# Mutating a minibinder against Rothia shikimate kinase

The target was shikimate kinase from Rothia.

Target sequence: MQEGFLDRQRPIIMIGPMAAGKSYIGSHLARFYGYKFIDADTYFVEKFGPIPDFFREHGEAAFRRAETEVIREVLESPAFRNCIFSLGGGAPMTDSVAEMLRGETVIYVQVDAETVRPRIEGNKTRPLLQPNPVQRWKEIMNDRRSRYEELASYVLDARGNPGISQMTAEIQQFILSRKTRSSK

Starting binder sequence: SRDEEFQEEFREFERELEEAGVDEEKAYEAAGRFLDRIARRFPKEYRMFGIDLASHAVEQHLKRARKRAQ

Structure prediction before any mutation:
């Protein structure tokens, strides 16, 4: 145990749509089971400054290239072993990011519109405001779902808000099952 | 309401996108302004979906604007 799993564990990547709870689940997984936690957008800001400024000055194509380099650094550097690594919802849509994720341990946090509604709407008021946040979420998800499914090593079903202890234990069990097979 | 305030910010962003037309630099400038306002006024929404929302809106706008220009 001491020399094995945790000291050598490559980053465990969390993907999924906006409002899926990737950082909430990932940070609890890290706390409960002894991983470090890093959020890709937070690390981007450390390296490049505020994302809104970057978008305005350089545009999205440059943002996605810089985001790719942040992700490459985390995946390639030994400094980030034993880490839960959550990605922004759009990062897997970049082909070079998708290529880097193939073969890695990728957890797709699966949610649906019903599950995310309270997170992005709060209390319902009137349905007359268009486009509403849930409709925007659905549109974005429709464009991205197949990529999340393609890249997933494991699909964590987070629909209906399962308990955090249950979800993190499920992920940890999957991580350990891969480590056992890999160490053969 | 808070939802109405957020929707007003997004409508302003959409108006700026329409003014940009096919001009990518102007569209990205509008996205940056939207993200900055959301990060300050709606930090929860910014962290939760701000980048995804802005990025997708620019993508859809430019696709439509380029199609109209052809």
């Amino acid at each position: 145990m001491q020399e094995g799993f945790l000291d050598r564990q490559r980053p465990i990547i969390m993907i999924g749509p906006m409002a899926a709870g990737k950082s909430y689940i990932g940070s609890h997984l890290a706390r409960f089971y002894g991983y470090k936690f890093i959020d890709a957008d937070t690390y981007f800001v450390e390296k490049f400054g505020p994302i809104p400024d970057f978008f305005r000055e350089h545009g999205e194509a440059a943002f996605r290239r810089a985001e790719t380099e942040v992700i490459r650094e985390v995946l390639e550097s030994p400094a980030f072993r034993n880490c839960i690594f959550s990605l922004g919802g759009g990062a897997p849509m970049t082909d070079s990011v998708a290529e880097m994720l193939r073969g890695e341990t990728v957890i797709y946090v699966q949610v649906d519109a019903e599950t995310v509604r309270p997170r992005i709407e709060g209390n319902k008021t009137r349905p007359l405001l268009q486009p509403n946040p849930v409709q925007r979420w659905k549109e974005i998800m429709n464009d991205r779902r197949s990529r999340y499914e393609e890249l997933a090593s494991y699909v964590l079903d987070a629909r209906g808000n399962p308990g955090i202890s249950q979800m993190t234990a499920e992920i940890q069990q999957f991580i350990l099952s891969r480590k056992t097979r890999s160490s053969k | 309401s808070r939802d109405e305030e957020f929707q007003e910010e997004f409508r302003e962003f959409e108006r700026e996108l329409e003014e940009a037309g096919v001009d990518e630099e102007k569209a990205y400038e509008a996205a940056g302004r939207f993200l900055d306002r959301i990060a300050r006024r709606f930090p929860k929404e910014y962290r939760m979906f701000g980048i995804d929302l802005a990025s997708h809106a620019v993508e859809q706008h430019l696709k439509r604007a380029r199609k109209r220009a052809q």

All structures and outcomes described here were computed, and none was measured.

## Glutamate 29 to tyrosine, leucine 53 to aspartate, histidine 56 to methionine

In terms of predicted binding, these three mutations were a large step backward from the starting design, which remained the reference. Originally, binder Glu29 lay against target Arg56 and binder Leu53 against target Arg136, while binder His56 touched the target's Ile140 and hydrogen-bonded to its Asp143. The variant could not be placed reliably. Losing that bond and the leucine's nonpolar surface may have hurt, but no single mutation could be blamed.

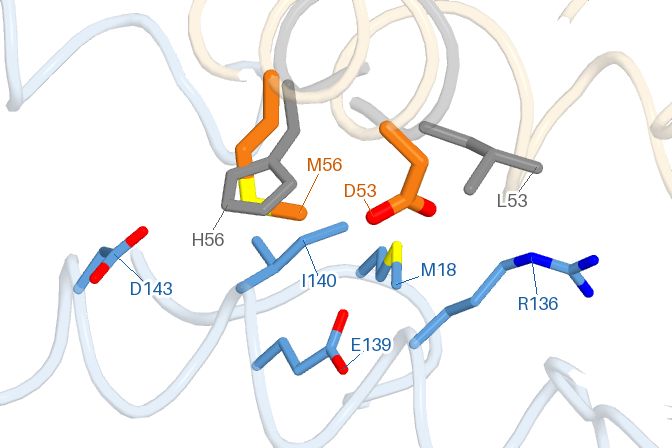
Histidine 56 to methionine and leucine 53 to aspartate, overlaid on the reference pose, with old side chains gray, new ones orange and target residues, including Arg136, Ile140 and Asp143, blue. In every panel, a dashed line is a polar contact in that particular model; a bond that most other predictions lack is treated as absent in the text.

## Glutamate 4 to methionine, phenylalanine 49 to histidine, isoleucine 51 to leucine

Against the reference, this variant was predicted to be about equivalent, and it was not kept. Binder Met4 only grazed target Arg126, and binder His49 held the phenylalanine's contact with target Met18 but lost Ile120. Binder Leu51 still met the target's own Ile51 and Phe63 and added Phe55, suggesting that this hydrophobic patch accepted another aliphatic side chain of the same size.

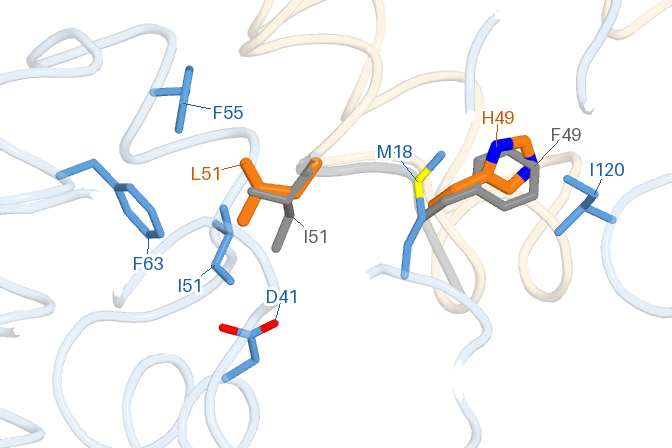
Isoleucine 51 to leucine and phenylalanine 49 to histidine, with target Met18, Ile51, Phe55, Phe63 and Ile120.

## Glutamate 59 to glutamine

With glutamate 59 changed to glutamine, the complex was predicted to form far more readily, and this variant became the reference. Binder Glu59, on helix 4, had no steady partner, whereas Gln59 hydrogen-bonded to target Glu60. Binder Tyr28 also gained a hydrogen bond to that glutamate and a contact with target Phe55. The amide probably helped by offering a donor to an acidic neighbor in place of a like charge.

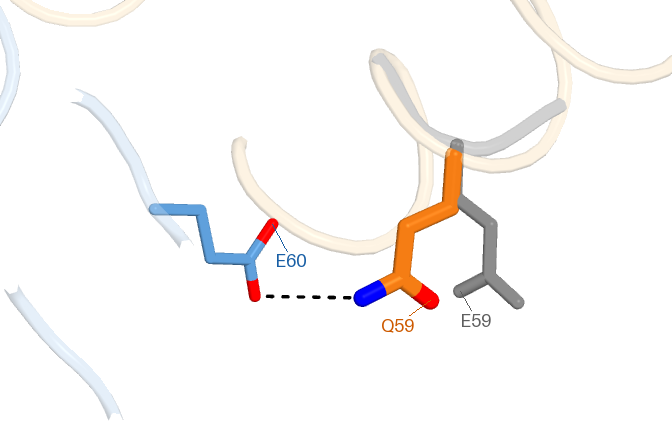
Glutamate 59 to glutamine, with target Glu60.

## Glutamate 29 to alanine

For glutamate 29 to alanine, predicted binding held roughly steady, and the reference was unchanged. Binder Glu29 had rested against target Arg56, which the alanine scarcely reached, and the hydrogen bond from binder Tyr28 to target Glu60 disappeared. Apparently neither interaction was essential.

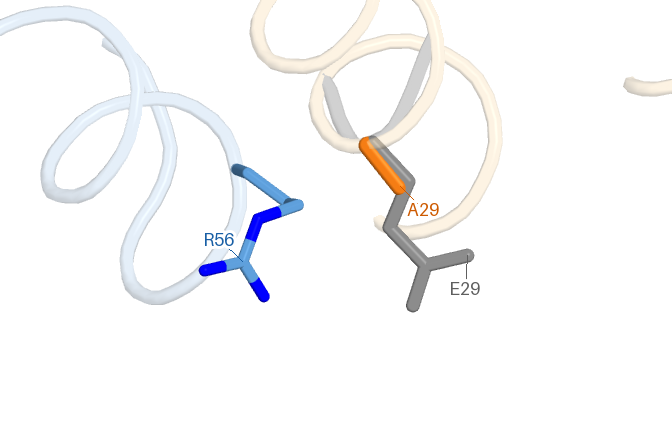
Glutamate 29 to alanine, with target Arg56.

## Leucine 35 to methionine, methionine 48 to phenylalanine, glutamine 59 to histidine

In terms of modelled binding, this combination was a large setback and was dropped. Binder Met35 preserved the leucine's contacts with target Pro52 and Phe55. Binder Met48, however, had fitted against target Ala19 and Arg119, while the more rigid phenylalanine only brushed target Met18. Binder His59 also lost the glutamine's bond to target Glu60. Either loss could have mattered, but the three mutations were not separated.

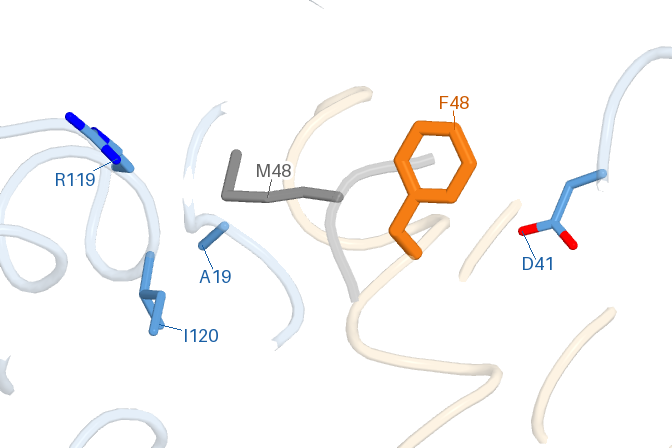
Methionine 48 to phenylalanine, with target Ala19, Asp41, Arg119 and Ile120.

## Glutamine 7 to leucine, isoleucine 51 to proline, histidine 56 to isoleucine

Compared with the reference, this variant came out far worse in the prediction and was discarded. The binder took up a different pose. Its residue 7 moved from target Leu129 to Phe55 and Arg56, and its residue 51 left the hydrophobic patch for target Ile140. Its residue 56 gave up the bond to target Asp143 and settled by target Ile51 and Pro52. Altering two interface residues of helix 4 together may have undone the original fit.

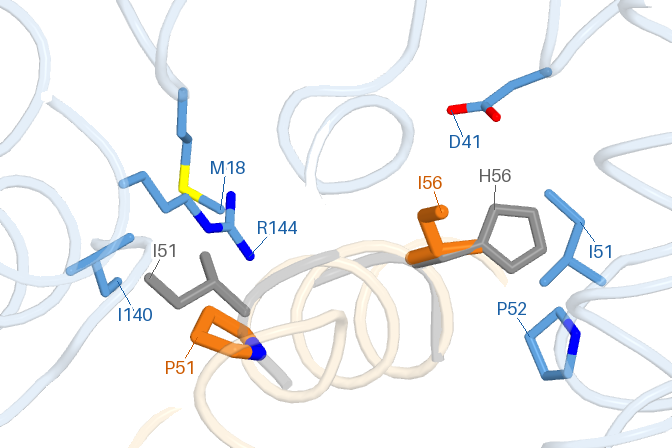
Isoleucine 51 to proline and histidine 56 to isoleucine, with the old binder overlaid on the new pose beside target Ile51, Pro52 and Ile140.

## Histidine 56 to proline

With histidine 56 changed to proline, the complex was expected to form far less readily, so the histidine stayed. It had touched target Glu139 and Ile140 and hydrogen-bonded to Asp143, and the variant gave no trustworthy pose. Proline cannot make that side-chain bond and also lacks the backbone amide hydrogen a helix uses, so it may have both removed contacts and distorted helix 4.

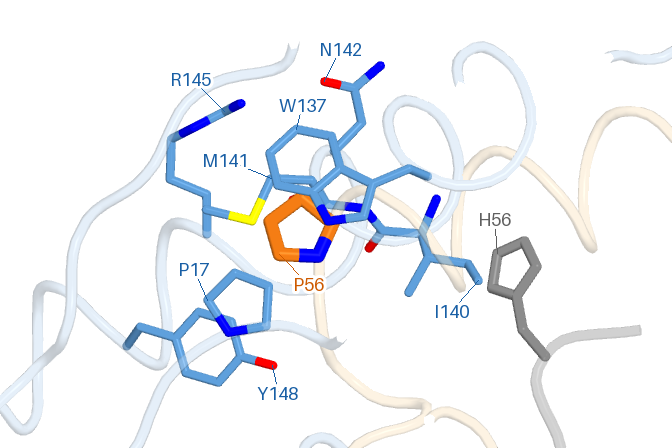
Histidine 56 to proline, overlaid on the reference pose near target Trp137, Ile140 and Met141.

## Tyrosine 28 to histidine, methionine 48 to valine, leucine 53 to arginine

For these three mutations, computed binding was far lower, and none was carried forward. Binder Tyr28 had covered target Phe55, Gly59 and Glu60, and binder Met48 had reached target Ala19 and Arg119. Both replacements were shorter, and the third put a positive charge where binder Leu53 had met target Arg136. Any of these could have been costly, but the variant had no dependable pose to inspect.

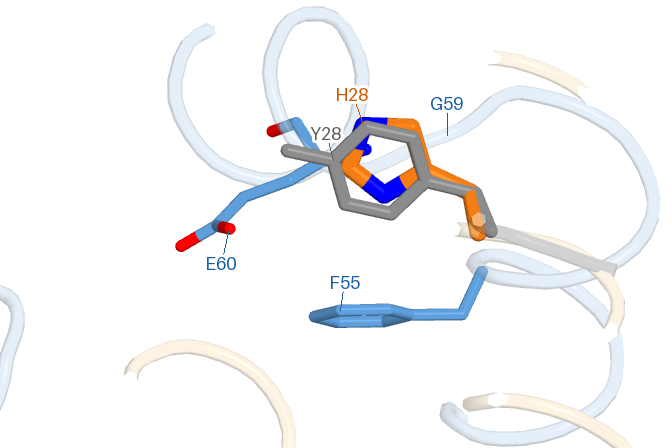
Tyrosine 28 to histidine, overlaid on the reference pose with target Phe55, Gly59 and Glu60.

## Isoleucine 51 to tryptophan

In terms of predicted binding, isoleucine 51 to tryptophan was a large step backward, and the reference stood. The binder's isoleucine had nestled among target Ile51, Phe55 and Phe63, whereas the variant could not be positioned with confidence. Since leucine had been tolerated, the indole was probably too bulky for the site.

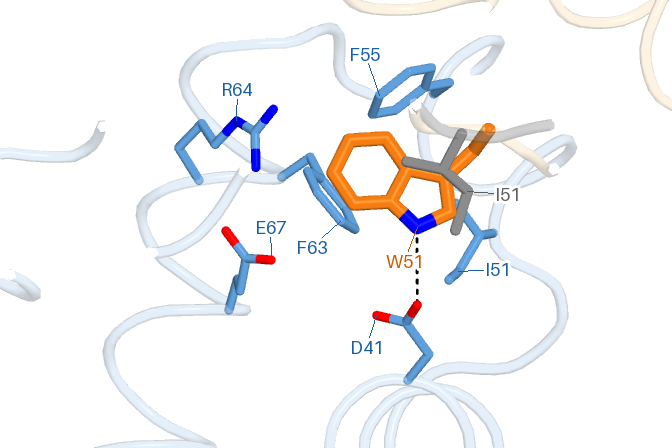
Isoleucine 51 to tryptophan, with target Ile51, Phe55 and Phe63.

## Aspartate 36 to asparagine

Set against the reference, aspartate 36 to asparagine was predicted to be worse and was not retained. Binder Asp36 had sat near the like charge of target Asp53, and the neutral asparagine leaned on target Pro52. Relieving that repulsion might have been expected to help. Binder Met48 lost its contact with target Ala19, however, which may have outweighed any benefit.

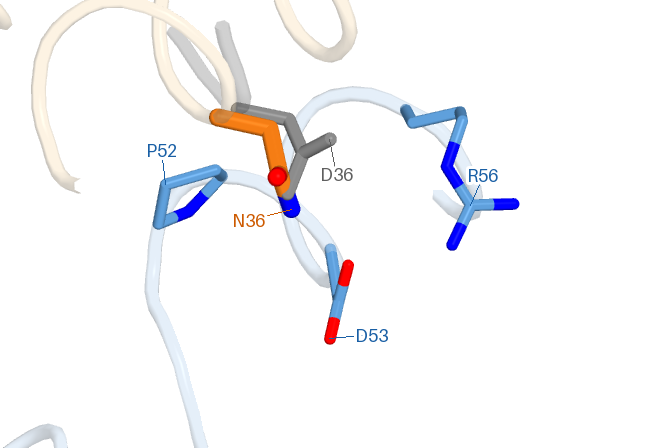
Aspartate 36 to asparagine, with target Pro52, Asp53 and Arg56.

## Glutamate 25 to alanine

With glutamate 25 changed to alanine, the complex was predicted to form more readily, and the variant became the reference. Neither side chain made steady contact with the target, so the contacts did not explain the gain. Alanine may have stabilized the binder's helix 2, though that was only conjecture.

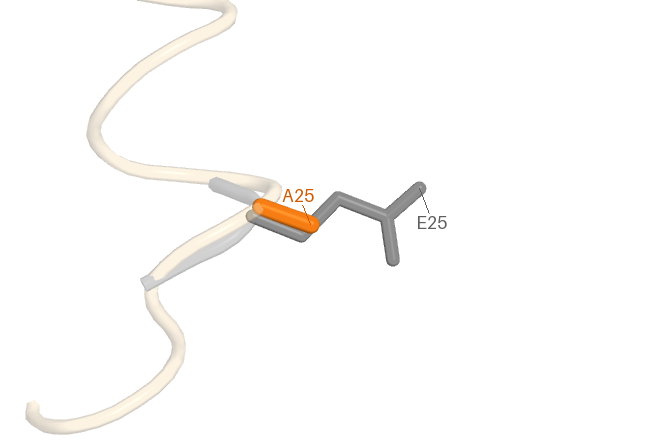
Glutamate 25 to alanine, with no target residue near enough to draw.

## Arginine 11 to leucine, glutamate 29 to alanine, aspartate 36 to serine

For this trio, predicted binding was higher, and all three mutations entered the reference. Binder residue 11 had no steady target contact before or after, and binder Ala29 again only skimmed target Arg56. Binder Ser36 removed the like charge beside target Asp53 and lightly touched the target's Pro52, Asp53 and Arg56.

A small neutral residue may have suited that spot, although the asparagine result argued against charge removal being enough. Serine was never tested alone, so the gain belonged to the combination.

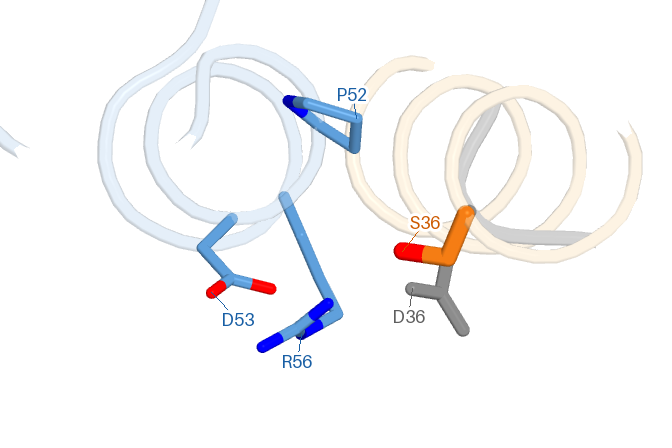
Aspartate 36 to serine, with target Pro52, Asp53 and Arg56.

## Isoleucine 51 to alanine

In terms of computed binding, isoleucine 51 to alanine was a large loss and was rejected. In the reference, the binder's isoleucine pressed against target Ile51 and Phe55, while the alanine variant found no reliable pose. A lone methyl group probably left the hydrophobic patch underfilled.

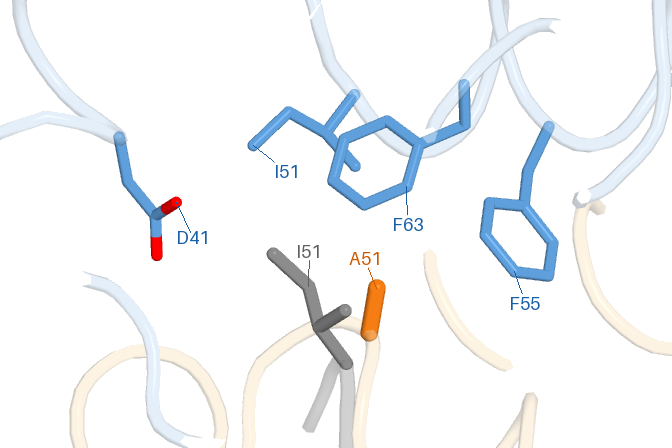
Isoleucine 51 to alanine, with target Asp41, Ile51, Phe55 and Phe63.

## Aspartate 52 to glutamine

Relative to the reference, aspartate 52 to glutamine was predicted to be far worse, so the aspartate was kept. It had touched target Met18 and formed a salt bridge with target Arg144, and without it the binder could not be placed convincingly. Glutamine is neutral and longer, which suggested that the charge, the short reach or both mattered.

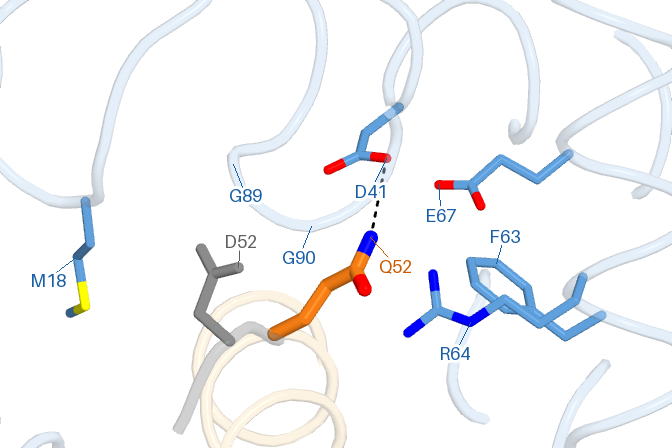
Aspartate 52 to glutamine, with target Met18, Arg64, Gly89 and Gly90.

## Isoleucine 51 to arginine

With isoleucine 51 changed to arginine, the complex was expected to form far less readily, and the variant was set aside. The binder's arginine kept contact with target Ile51, met Phe63 instead of Phe55 and formed a salt bridge with target Asp41. It also came close to target Arg64. That repulsion, together with the cost of holding a charge against nonpolar residues, probably outweighed the new bridge.

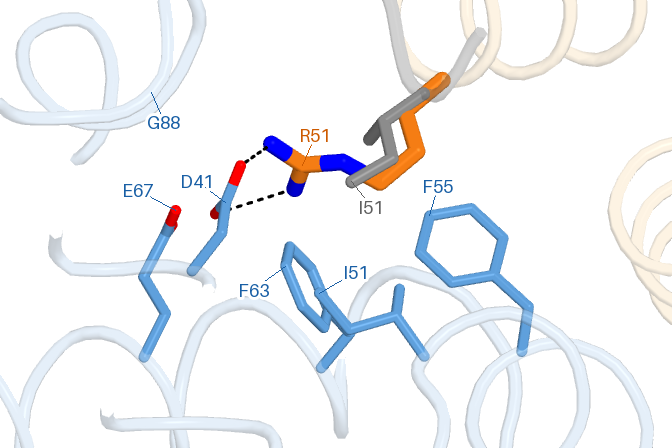
Isoleucine 51 to arginine, with target Asp41, Ile51, Phe55 and Phe63.

## Leucine 35 to valine

For leucine 35 to valine, modelled binding was far lower, and the leucine remained. Both residues touched target Pro52 and Phe55. Elsewhere a few contacts appeared, but binder Tyr28 lost its bond to target Glu60 and binder Asp52 lost contact with target Met18. Valine is shorter and less comfortable in a helix, so it may have shifted the seating of helix 2.

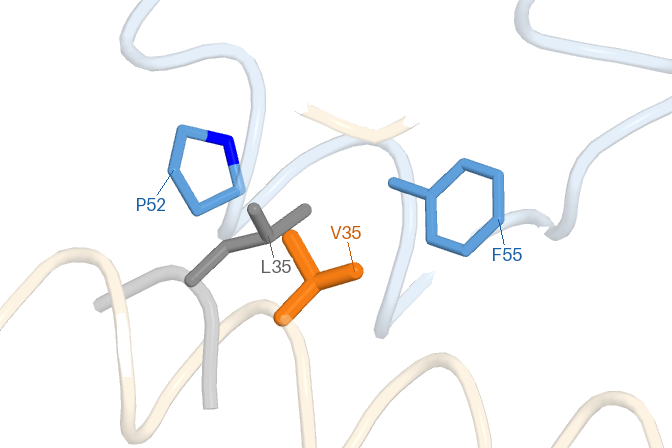
Leucine 35 to valine, with target Pro52 and Phe55.

## The final design and what the predictions favored

The best design carried arginine 11 to leucine, glutamate 25 to alanine, glutamate 29 to alanine, aspartate 36 to serine and glutamate 59 to glutamine. It was predicted to bind far better than the starting design, with a confidently modelled interface.

Final binder sequence: SRDEEFQEEFLEFERELEEAGVDEAKAYAAAGRFLSRIARRFPKEYRMFGIDLASHAVQQHLKRARKRAQ

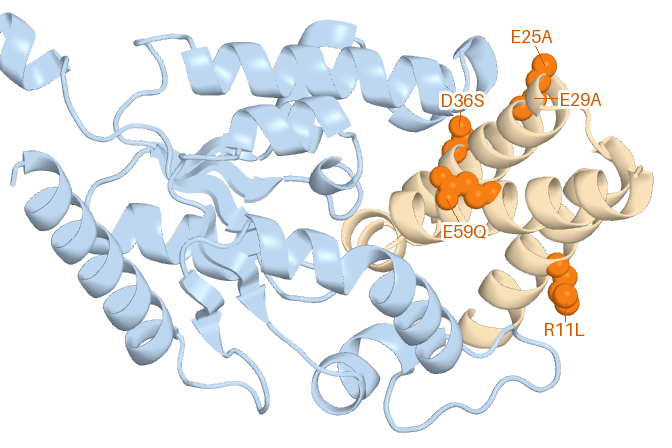
The final complex, with the target pale blue, the binder pale orange and side chains that differ from the start as orange spheres.

The predictions favored a medium-sized aliphatic residue at binder position 51, against target Ile51 and Phe55, and leucine at binder position 35, against target Pro52 and Phe55. Around these they favored specific polar partners on helix 4: Asp52 for target Arg144, His56 beside target Ile140, and Gln59 for target Glu60, the largest single gain. Binder Tyr28, Met48 and Leu53 also lined the interface and seemed worth keeping, though they were mutated only in combinations.

Small side chains were accepted at binder positions 25, 29 and 36. The predictions disfavored a tiny, bulky or positively charged residue at 51, proline in helix 4, glutamine at 52, valine at 35, asparagine at 36 and a negative charge at 59.